# Substitutions in an antibody Fv against a viral A-type inclusion protein

The starting design was an antibody Fv modelled against a viral A-type inclusion protein from an unclassified Siphonobacter, possibly a single domain of it.

Target: MKTIFFFITLIGGLFLSSCSEKKTALKDEVMAIHDSIMPRMSELMDLQETLTLELTKTDSLLADHPADSALISRQSQLQRLIANLKGADQAMMHWMHEYNADTLTKLEAKQADLYLQNQKKAIETVRDQMQKSITDAQTFRP

Starting design: VH: EVQLQESGPSLVKPSQTLSLTCSVTGDSRTSFGVSWIRKFPGNKLEYMGYISIFGHTGYHPSLKSRISITRDTSKNQHYLQLSSVTTEDTATYYCANFFFHYWGEGTLVTVSA VL: DIVLTQSPATLSVTPGDSVSLSCRASQSVDYQLHWYQQKSHESPRLLIKYANRLHSGIPSRFSGSGSGTDFTLSINSVETEDFGMYFCQQQYTLQATFGGGTKLEIK

The two are predicted to dock like this:
């Protein structure tokens, strides 16, 4: 009787511990991805400011020379780079607003795993979008 | 604009817990979290750790067993606790935003018997 | 851990001299290398961000160069207000690290 009870208790503890460890490990992985790209937010914001100033200068020159094809091309390039940087900024802010620790704690193990896998894919997409928008902006020559 | 200011005791006895508060004003989006840094006598800077906008923490490996960084978002305050201090923990302690663009004034903490 | 090694440890110059300070990383930090000035009794002041971008309000006599593992802070025509400590810092990883510093002092 005591041996059987002890064995059953040990088996139950192992199963619960294994499920809890898997959920915690995946959550930590998602947060590690987010935290690893957060230093880039400062660079992304600096590039947005810099390129917006360059666009303002280009717009002023176009007001005086509205048919200049080089200025039109430069304006189009700056608009695209700024839009991509803003899109990446908004994607990160959206991901942060949509991620909900309270929702995660209320989900059963299967649904919690699906939630975390979806959040992982989402933050990886944000990471790639941010890296590309920054890299593209860094190729711009004033 | 982000502004940060450290507060707490300037003298702590060995084996006690050093407790500091960082009060933050300004746009929390530009802060992205708070980092703690200390400067030892002799001008060596050591990054201690951070707390992110989500409350996630990362600590310097040498401090991990003794450090705790927490926050109260309703007060825009962040807290550093360093347990079991020794005289080697005597330093000027700074809080800064996550990107180190905005620093507090720093507070000297002396650990002495 | 990414170790940042600054050299020289001390640099003695006369106002008007031009100087270069070195920071070498133990592994690549891409462009995620920043330079700070710290004078006595003051907080660190950001000078150069992302290896070569001058921070707002910093005099143009300061400039930065390099990428990967080798970085340089240059001061063209040192002024008396420039004497103090200079640190490089990386945040390529979440565990940020600082260099040991270079003291710029009057000769």
């Amino acid at each position: 009787m005591k041996t059987i009870f002890f064995f059953i208790t040990l088996i139950g503890g192992l199963f619960l511990s294994s499920c809890s460890e898997k959920k915690t490990a995946l959550k930590d992985e998602v947060m590690a991805i987010h935290d690893s790209i957060m230093p880039r937010m400062s660079e992304l914001m600096d590039l947005q400011e810099t390129l917006t100033l360059e666009l303002t200068k280009t717009d002023s020159l176009l007001a005086d020379h509205p048919a200049d094809s080089a200025l039109i091309s430069r304006q189009s390039q700056l608009q695209r780079l700024i839009a991509n940087l803003k899109g990446a900024d908004q994607a990160m802010m959206h991901w942060m607003h949509e991620y909900n620790a309270d929702t995660l704690t209320k989900l059963e193990a299967k649904q919690a795993d699906l939630y975390l896998q979806n959040q992982k894919k989402a933050i990886e997409t944000v990471r790639d979008q941010m890296q590309k928008s920054i890299t593209d902006a860094q190729t711009f020559r004033p | 604009e982000v502004q940060l200011q450290e507060s707490g005791p300037s003298l702590v006895k060995p084996s006690q817990t050093l407790s500091l508060t960082c009060s933050v004003t300004g746009d929390s989006r530009t802060s992205f979290g708070v980092s703690w840094i200390r400067k030892f006598p002799g001008n060596k800077l050591e990054y201690m750790g951070y707390i992110s906008i989500f409350g996630h923490t990362g600590y310097h490996p040498s401090l991990k067993s003794r450090i705790s960084i927490t926050r109260d978002t309703s007060k825009n305050q962040h807290y550093l606790q360093l347990s079991s201090v020794t005289t080697e923990d005597t330093a000027t302690y700074y809080c800064a935003n996550f990107f180190f663009h905005y620093w507090g004034e720093g507070t000297l903490v002396t650990v002495s018997a | 851990d990414i170790v940042l090694t600054q050299s020289p440890a001390t640099l003695s110059v006369t106002p008007g001299d031009s100087v270069s300070l070195s920071c070498r990383a133990s592994q690549s930090v891409d462009y995620q290398l920043h330079w700070y000035q710290q004078k006595s009794h003051e907080s660190p002041r950001l000078l150069i961000k992302y290896a070569n971008r001058l921070h707002s309000g910093i005099p143009s006599r300061f400039s930065g160069s390099g990428s990967g593992t080798d970085f340089t802070l240059s001061i063209n025509s040192v002024e008396t207000e420039d004497f103090g400590m200079y640190f490089c810092q990386q945040q390529y990883t979440l565990q940020a690290t600082f260099g040991g510093g270079t003291k710029l002092e009057i000769k």

The Fv sat on a helical, methionine-rich surface. VH F32, F54, F98 and F99 covered a patch including target H34, M38, P39, M41 and M96, while VL K49 and R53 paired with target D46 and E43. Numbering is sequential along each chain.

All structures and outcomes were computed, not measured. Each round was built on the incumbent, the best design so far, and only improvements were carried forward.

## Round 1: VH R29I

VH R29 formed a salt bridge with target D89 and lay against M93. Engineered into the starting design, R29I was predicted to loosen binding greatly. No reliable pose emerged, perhaps because isoleucine lacks arginine's reach and charge.

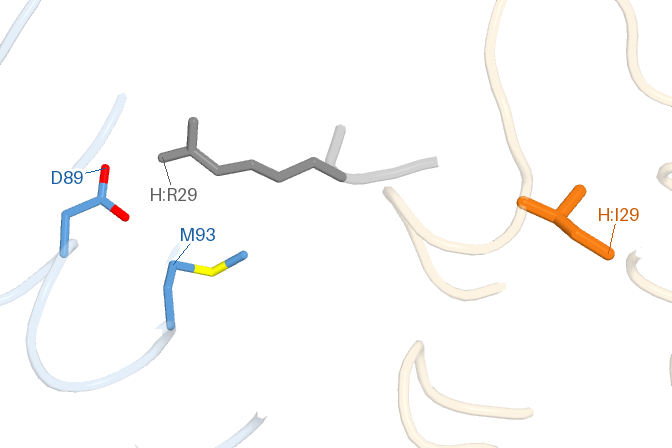
VH R29I overlaid on the earlier pose near target D89 and M93, with the old side chain gray, the new one orange and target residues blue. Each close-up shows one of several predicted models, with close polar atoms joined by dashes; the text goes by what most predictions agree on, which may be fewer bonds.

## Round 2: VL L94R

VL L94 rested against target D35 and S36. Following L94R, the Fv was predicted to bind far more weakly. It could not be placed with confidence. Despite the nearby aspartate, a long, charged side chain may not fit against this helix.

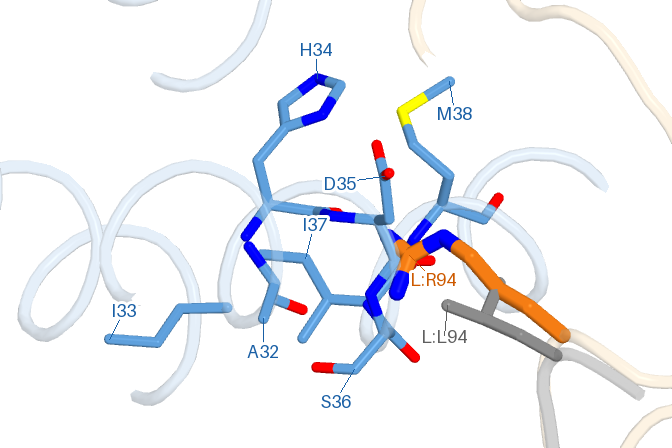
VL L94R overlaid on the earlier pose beside target A32 through M38.

## Round 3: VH H56V

VH H56 contacted target M31. H56V was computed to strongly disfavor complex formation. The pose became uncertain, possibly because valine offers neither histidine's flat ring nor its hydrogen bonding.

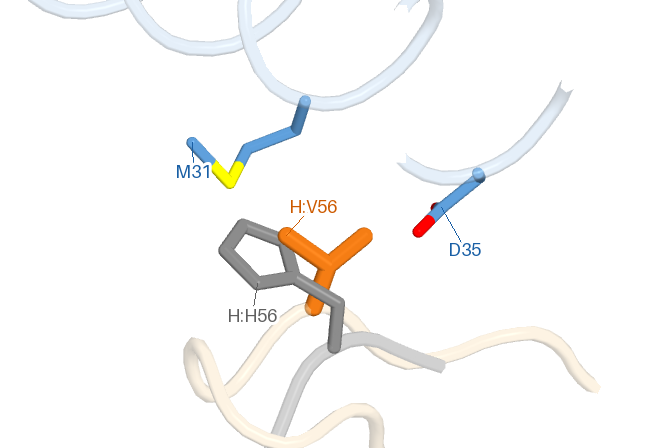
VH H56V with target M31 and D35.

## Round 4: VL D30E

VL D30 only grazed target R40. Modelling suggested that, upon D30E, the Fv gained affinity, and it became the incumbent. The glutamate held no lasting contact, but VH T30 met target M45 and VL R53 paired with target D46. Any benefit seemed indirect.

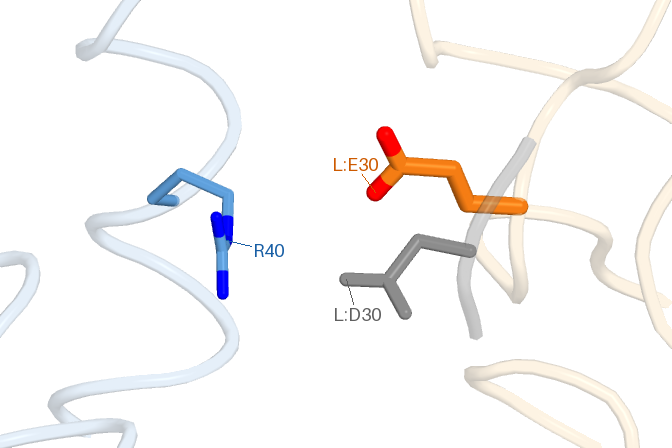
VL D30E with target R40.

## Round 5: VH I53N

VH I53 leaned on target M96. Engineered into the incumbent, I53N was predicted to roughly preserve binding and was not kept. Asparagine only brushed M96, and VL R53 lost its salt bridge to target E43. Neither contact appeared essential.

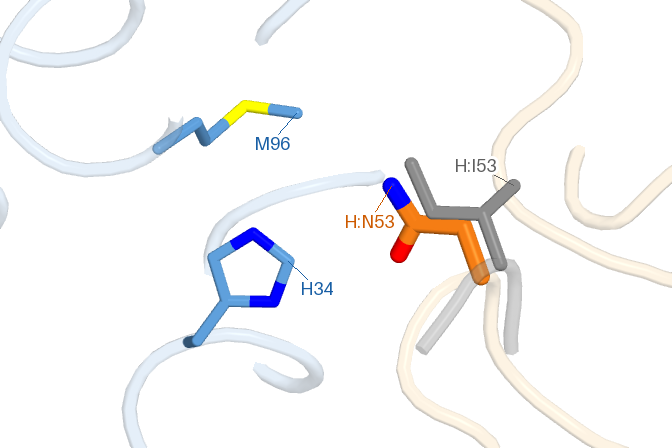
VH I53N near target H34 and M96, with the old binder overlaid on the new pose.

## Round 6: VH R29Y, I53R, F54N and VL Y31R

VH R29 paired with target D89, VH I53 touched target M96, and VH F54 covered target M31, H34 and M96. VL Y31 had no regular partner. Following these substitutions, the Fv was predicted to bind more weakly.

The pose changed: VH Y29 hydrogen-bonded to target D102, VH R53 and N54 met target D35, and VL R31 stayed unengaged. Losing the phenylalanine ring may have hurt, but its effect was not isolated.

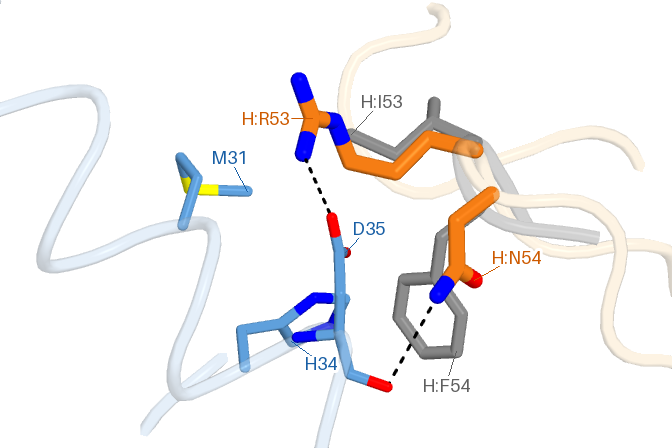
VH F54N and I53R near target M31, H34 and D35, with the old binder overlaid on the new pose.

## Round 7: VH S52F

VH S52 made no persistent contact. S52F was predicted to favor complex formation and entered the incumbent. The new ring lay against target H34, M38 and M96, although VH H56 lost a hydrogen bond to target D35. Flexible methionines mould well around aromatic rings, so phenylalanine probably filled space that serine had left empty.

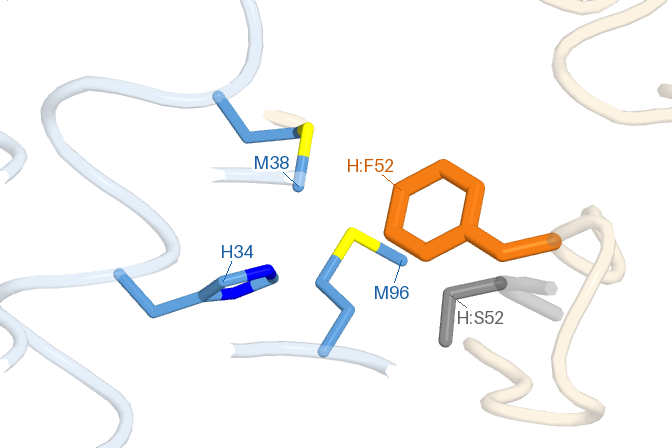
VH S52F with target H34, M38 and M96.

## Round 8: VL Y92L

VL Y92 skimmed target P39. Modelling suggested that, upon Y92L, the Fv gained affinity, and the leucine was kept. It too only skimmed P39. Elsewhere, VH F32 gained target M45, and VH F54 traded target M93 and H97 for M31. The Fv may have settled better, though the local contacts did not explain why.

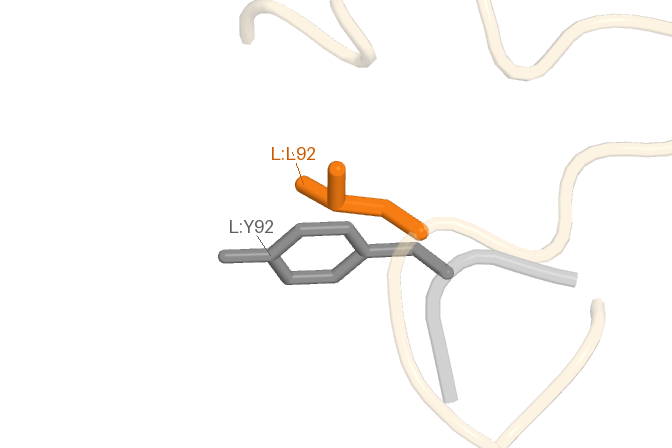
VL Y92L, with no target residue close enough to draw.

## Round 9: VH T30S, I53T, H56L and F99K

VH T30 touched target M45, and VH I53 target M96. VH H56 met target M31 and hydrogen-bonded to D35, while VH F99 covered target M38, M41 and S42. Engineered into the incumbent, the set was predicted to loosen binding.

VH S30 disengaged, VH T53 added target M93, and VH L56 spread toward target Y99 without the hydrogen bond. VH K99 paired with target D46 but left the methionines, and VH F54 lost target M31, H34 and W95. The new contacts apparently could not repay these combined losses.

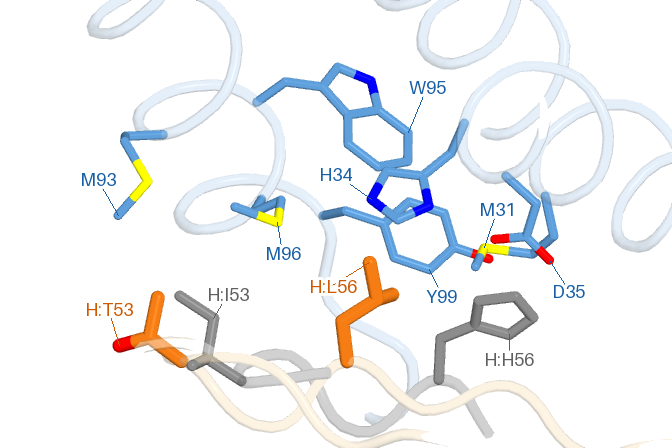
VH H56L and I53T with target M31, H34, D35, M93, W95, M96 and Y99.

## Round 10: VH I53N

VH I53 still rested on target M96. Following I53N in this newer background, the Fv was predicted to bind about as strongly as before, so the incumbent stood. Asparagine made no stable contact and VH F52 lost target M96, while VL Q91 met target P39. Isoleucine again seemed dispensable.

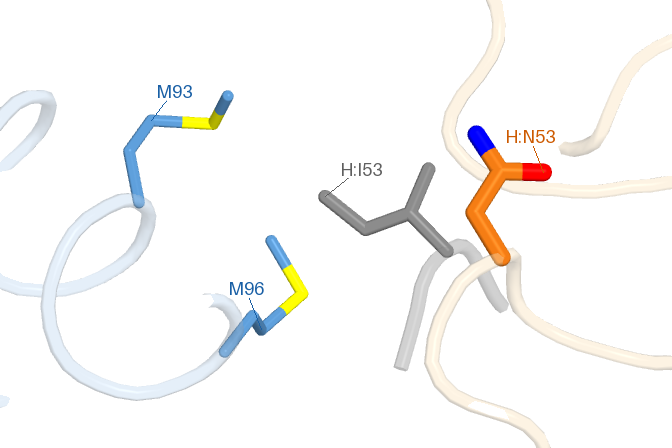
VH I53N with target M93 and M96.

## Round 11: VH R29H, F52A and VL Y31F, L94I

VH R29 had no steady partner here, while VH F52 covered target H34, M38 and M96. VL Y31 hydrogen-bonded to target E43 and Q138, and VL L94 touched target D35 and P39. Together, the substitutions were computed to disfavor complex formation.

VH H29, VH A52 and VL F31 were all unengaged, and VL I94 kept only target D35. Removing the VH F52 ring was a plausible cause, given round 7, but the others may have contributed.

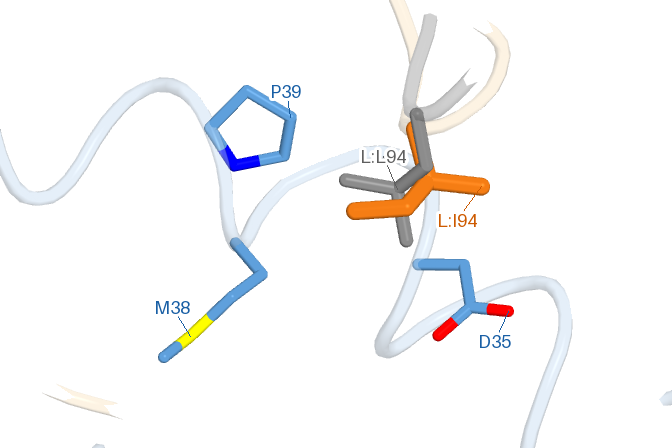
VL L94I with target D35, M38 and P39.

## Round 12: VH I53N and VL N52S, R53K, Q91G

VH I53 touched target M96, and VL N52 had no partner. VL R53 paired with target E43 and D46, and VL Q91 brushed target P39. Modelling suggested that, upon these substitutions, the Fv gained affinity, and all were carried forward.

VH N53 and VL S52 stayed unengaged, VL G91 still brushed target P39, and VL K53 kept only target D46. VL Q32 gained a hydrogen bond to target E43, and VH R29 reached target M45. Smaller side chains may have eased the fit, but none could be credited alone.

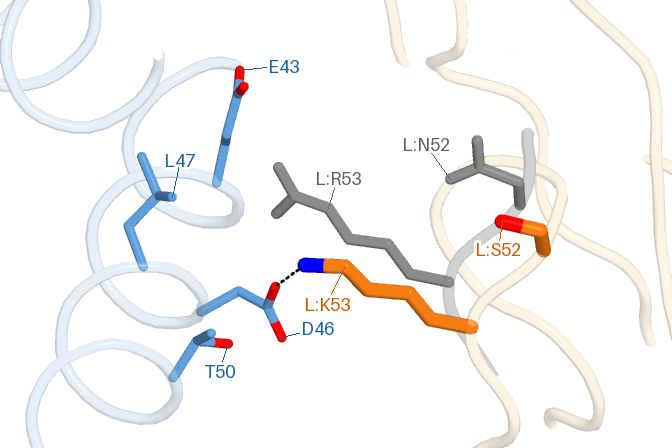
VL R53K and N52S with target E43, D46, L47 and T50.

## Round 13: VL Y31R

VL Y31 had no consistent contact in this incumbent. Engineered into it, Y31R was predicted to roughly preserve binding and was not adopted. Arginine found no lasting partner either, suggesting a peripheral position.

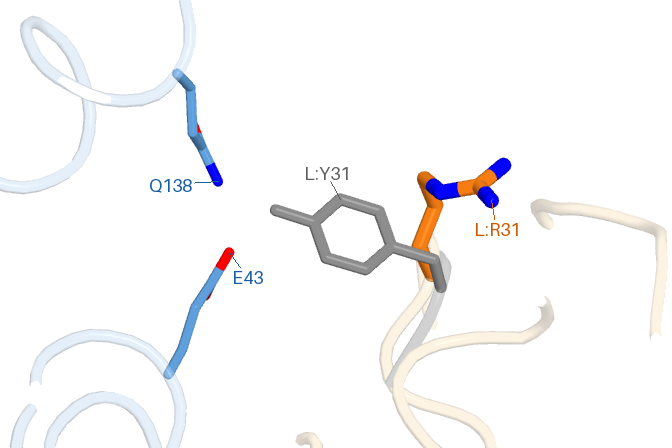
VL Y31R with target E43 and Q138.

## Round 14: VH R29K, F52L, F54I and F99Y

VH R29 engaged target M45 and D89. VH F52, F54 and F99 covered the patch spanning target M31, H34, M38, M41, W95 and M96. Following these substitutions, the Fv was predicted to bind far more weakly.

VH K29 disengaged, VH L52 lost target H34, VH I54 touched only target M96 and H97, and VH Y99 shifted to target S42 and M45. VH Y50 also lost its hydrogen bond to target D35. Although conservative, the changes together probably spoiled the fit over the methionines.

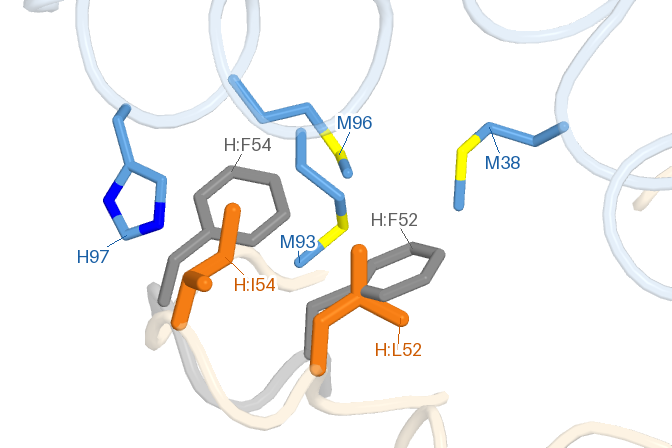
VH F54I and F52L near target M38, M93, M96 and H97, with the old binder overlaid on the new pose.

## The resulting design

The round 12 design was best overall, with a confidently modelled interface and far stronger predicted binding than the start. It carried VH S52F and I53N, and VL D30E, N52S, R53K, Q91G and Y92L.

Final design: VH: EVQLQESGPSLVKPSQTLSLTCSVTGDSRTSFGVSWIRKFPGNKLEYMGYIFNFGHTGYHPSLKSRISITRDTSKNQHYLQLSSVTTEDTATYYCANFFFHYWGEGTLVTVSA VL: DIVLTQSPATLSVTPGDSVSLSCRASQSVEYQLHWYQQKSHESPRLLIKYASKLHSGIPSRFSGSGSGTDFTLSINSVETEDFGMYFCQQGLTLQATFGGGTKLEIK

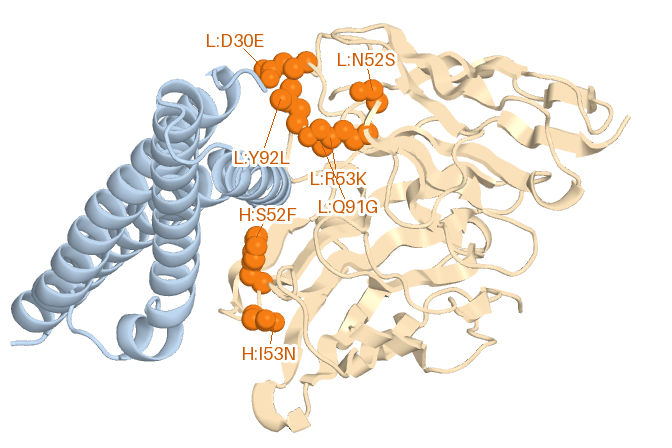
The whole final complex, with the target pale blue, the binder pale orange and side chains differing from the start as orange spheres.

## What this target wants

The predictions favored phenylalanines at VH 32, 52, 54 and 99 over the target's methionine-rich face, with the clearest evidence at VH 52. Around them, they favored polar partners for the target's acids: VH R29 for D89, VH Y50 and H56 for D35, VL Q32 for E43, and VL K49 and K53 for D46. VL Y50 hydrogen-bonded to target S42, and leucine at VL 94 suited target D35, M38 and P39.

VH 53 tolerated asparagine and VL 31 arginine. The predictions argued against short aliphatic residues at VH 29 or 56 and arginine at VL 94. Replacing VH F52, F54 or F99 also looked unfavorable, though this was tried only alongside other substitutions.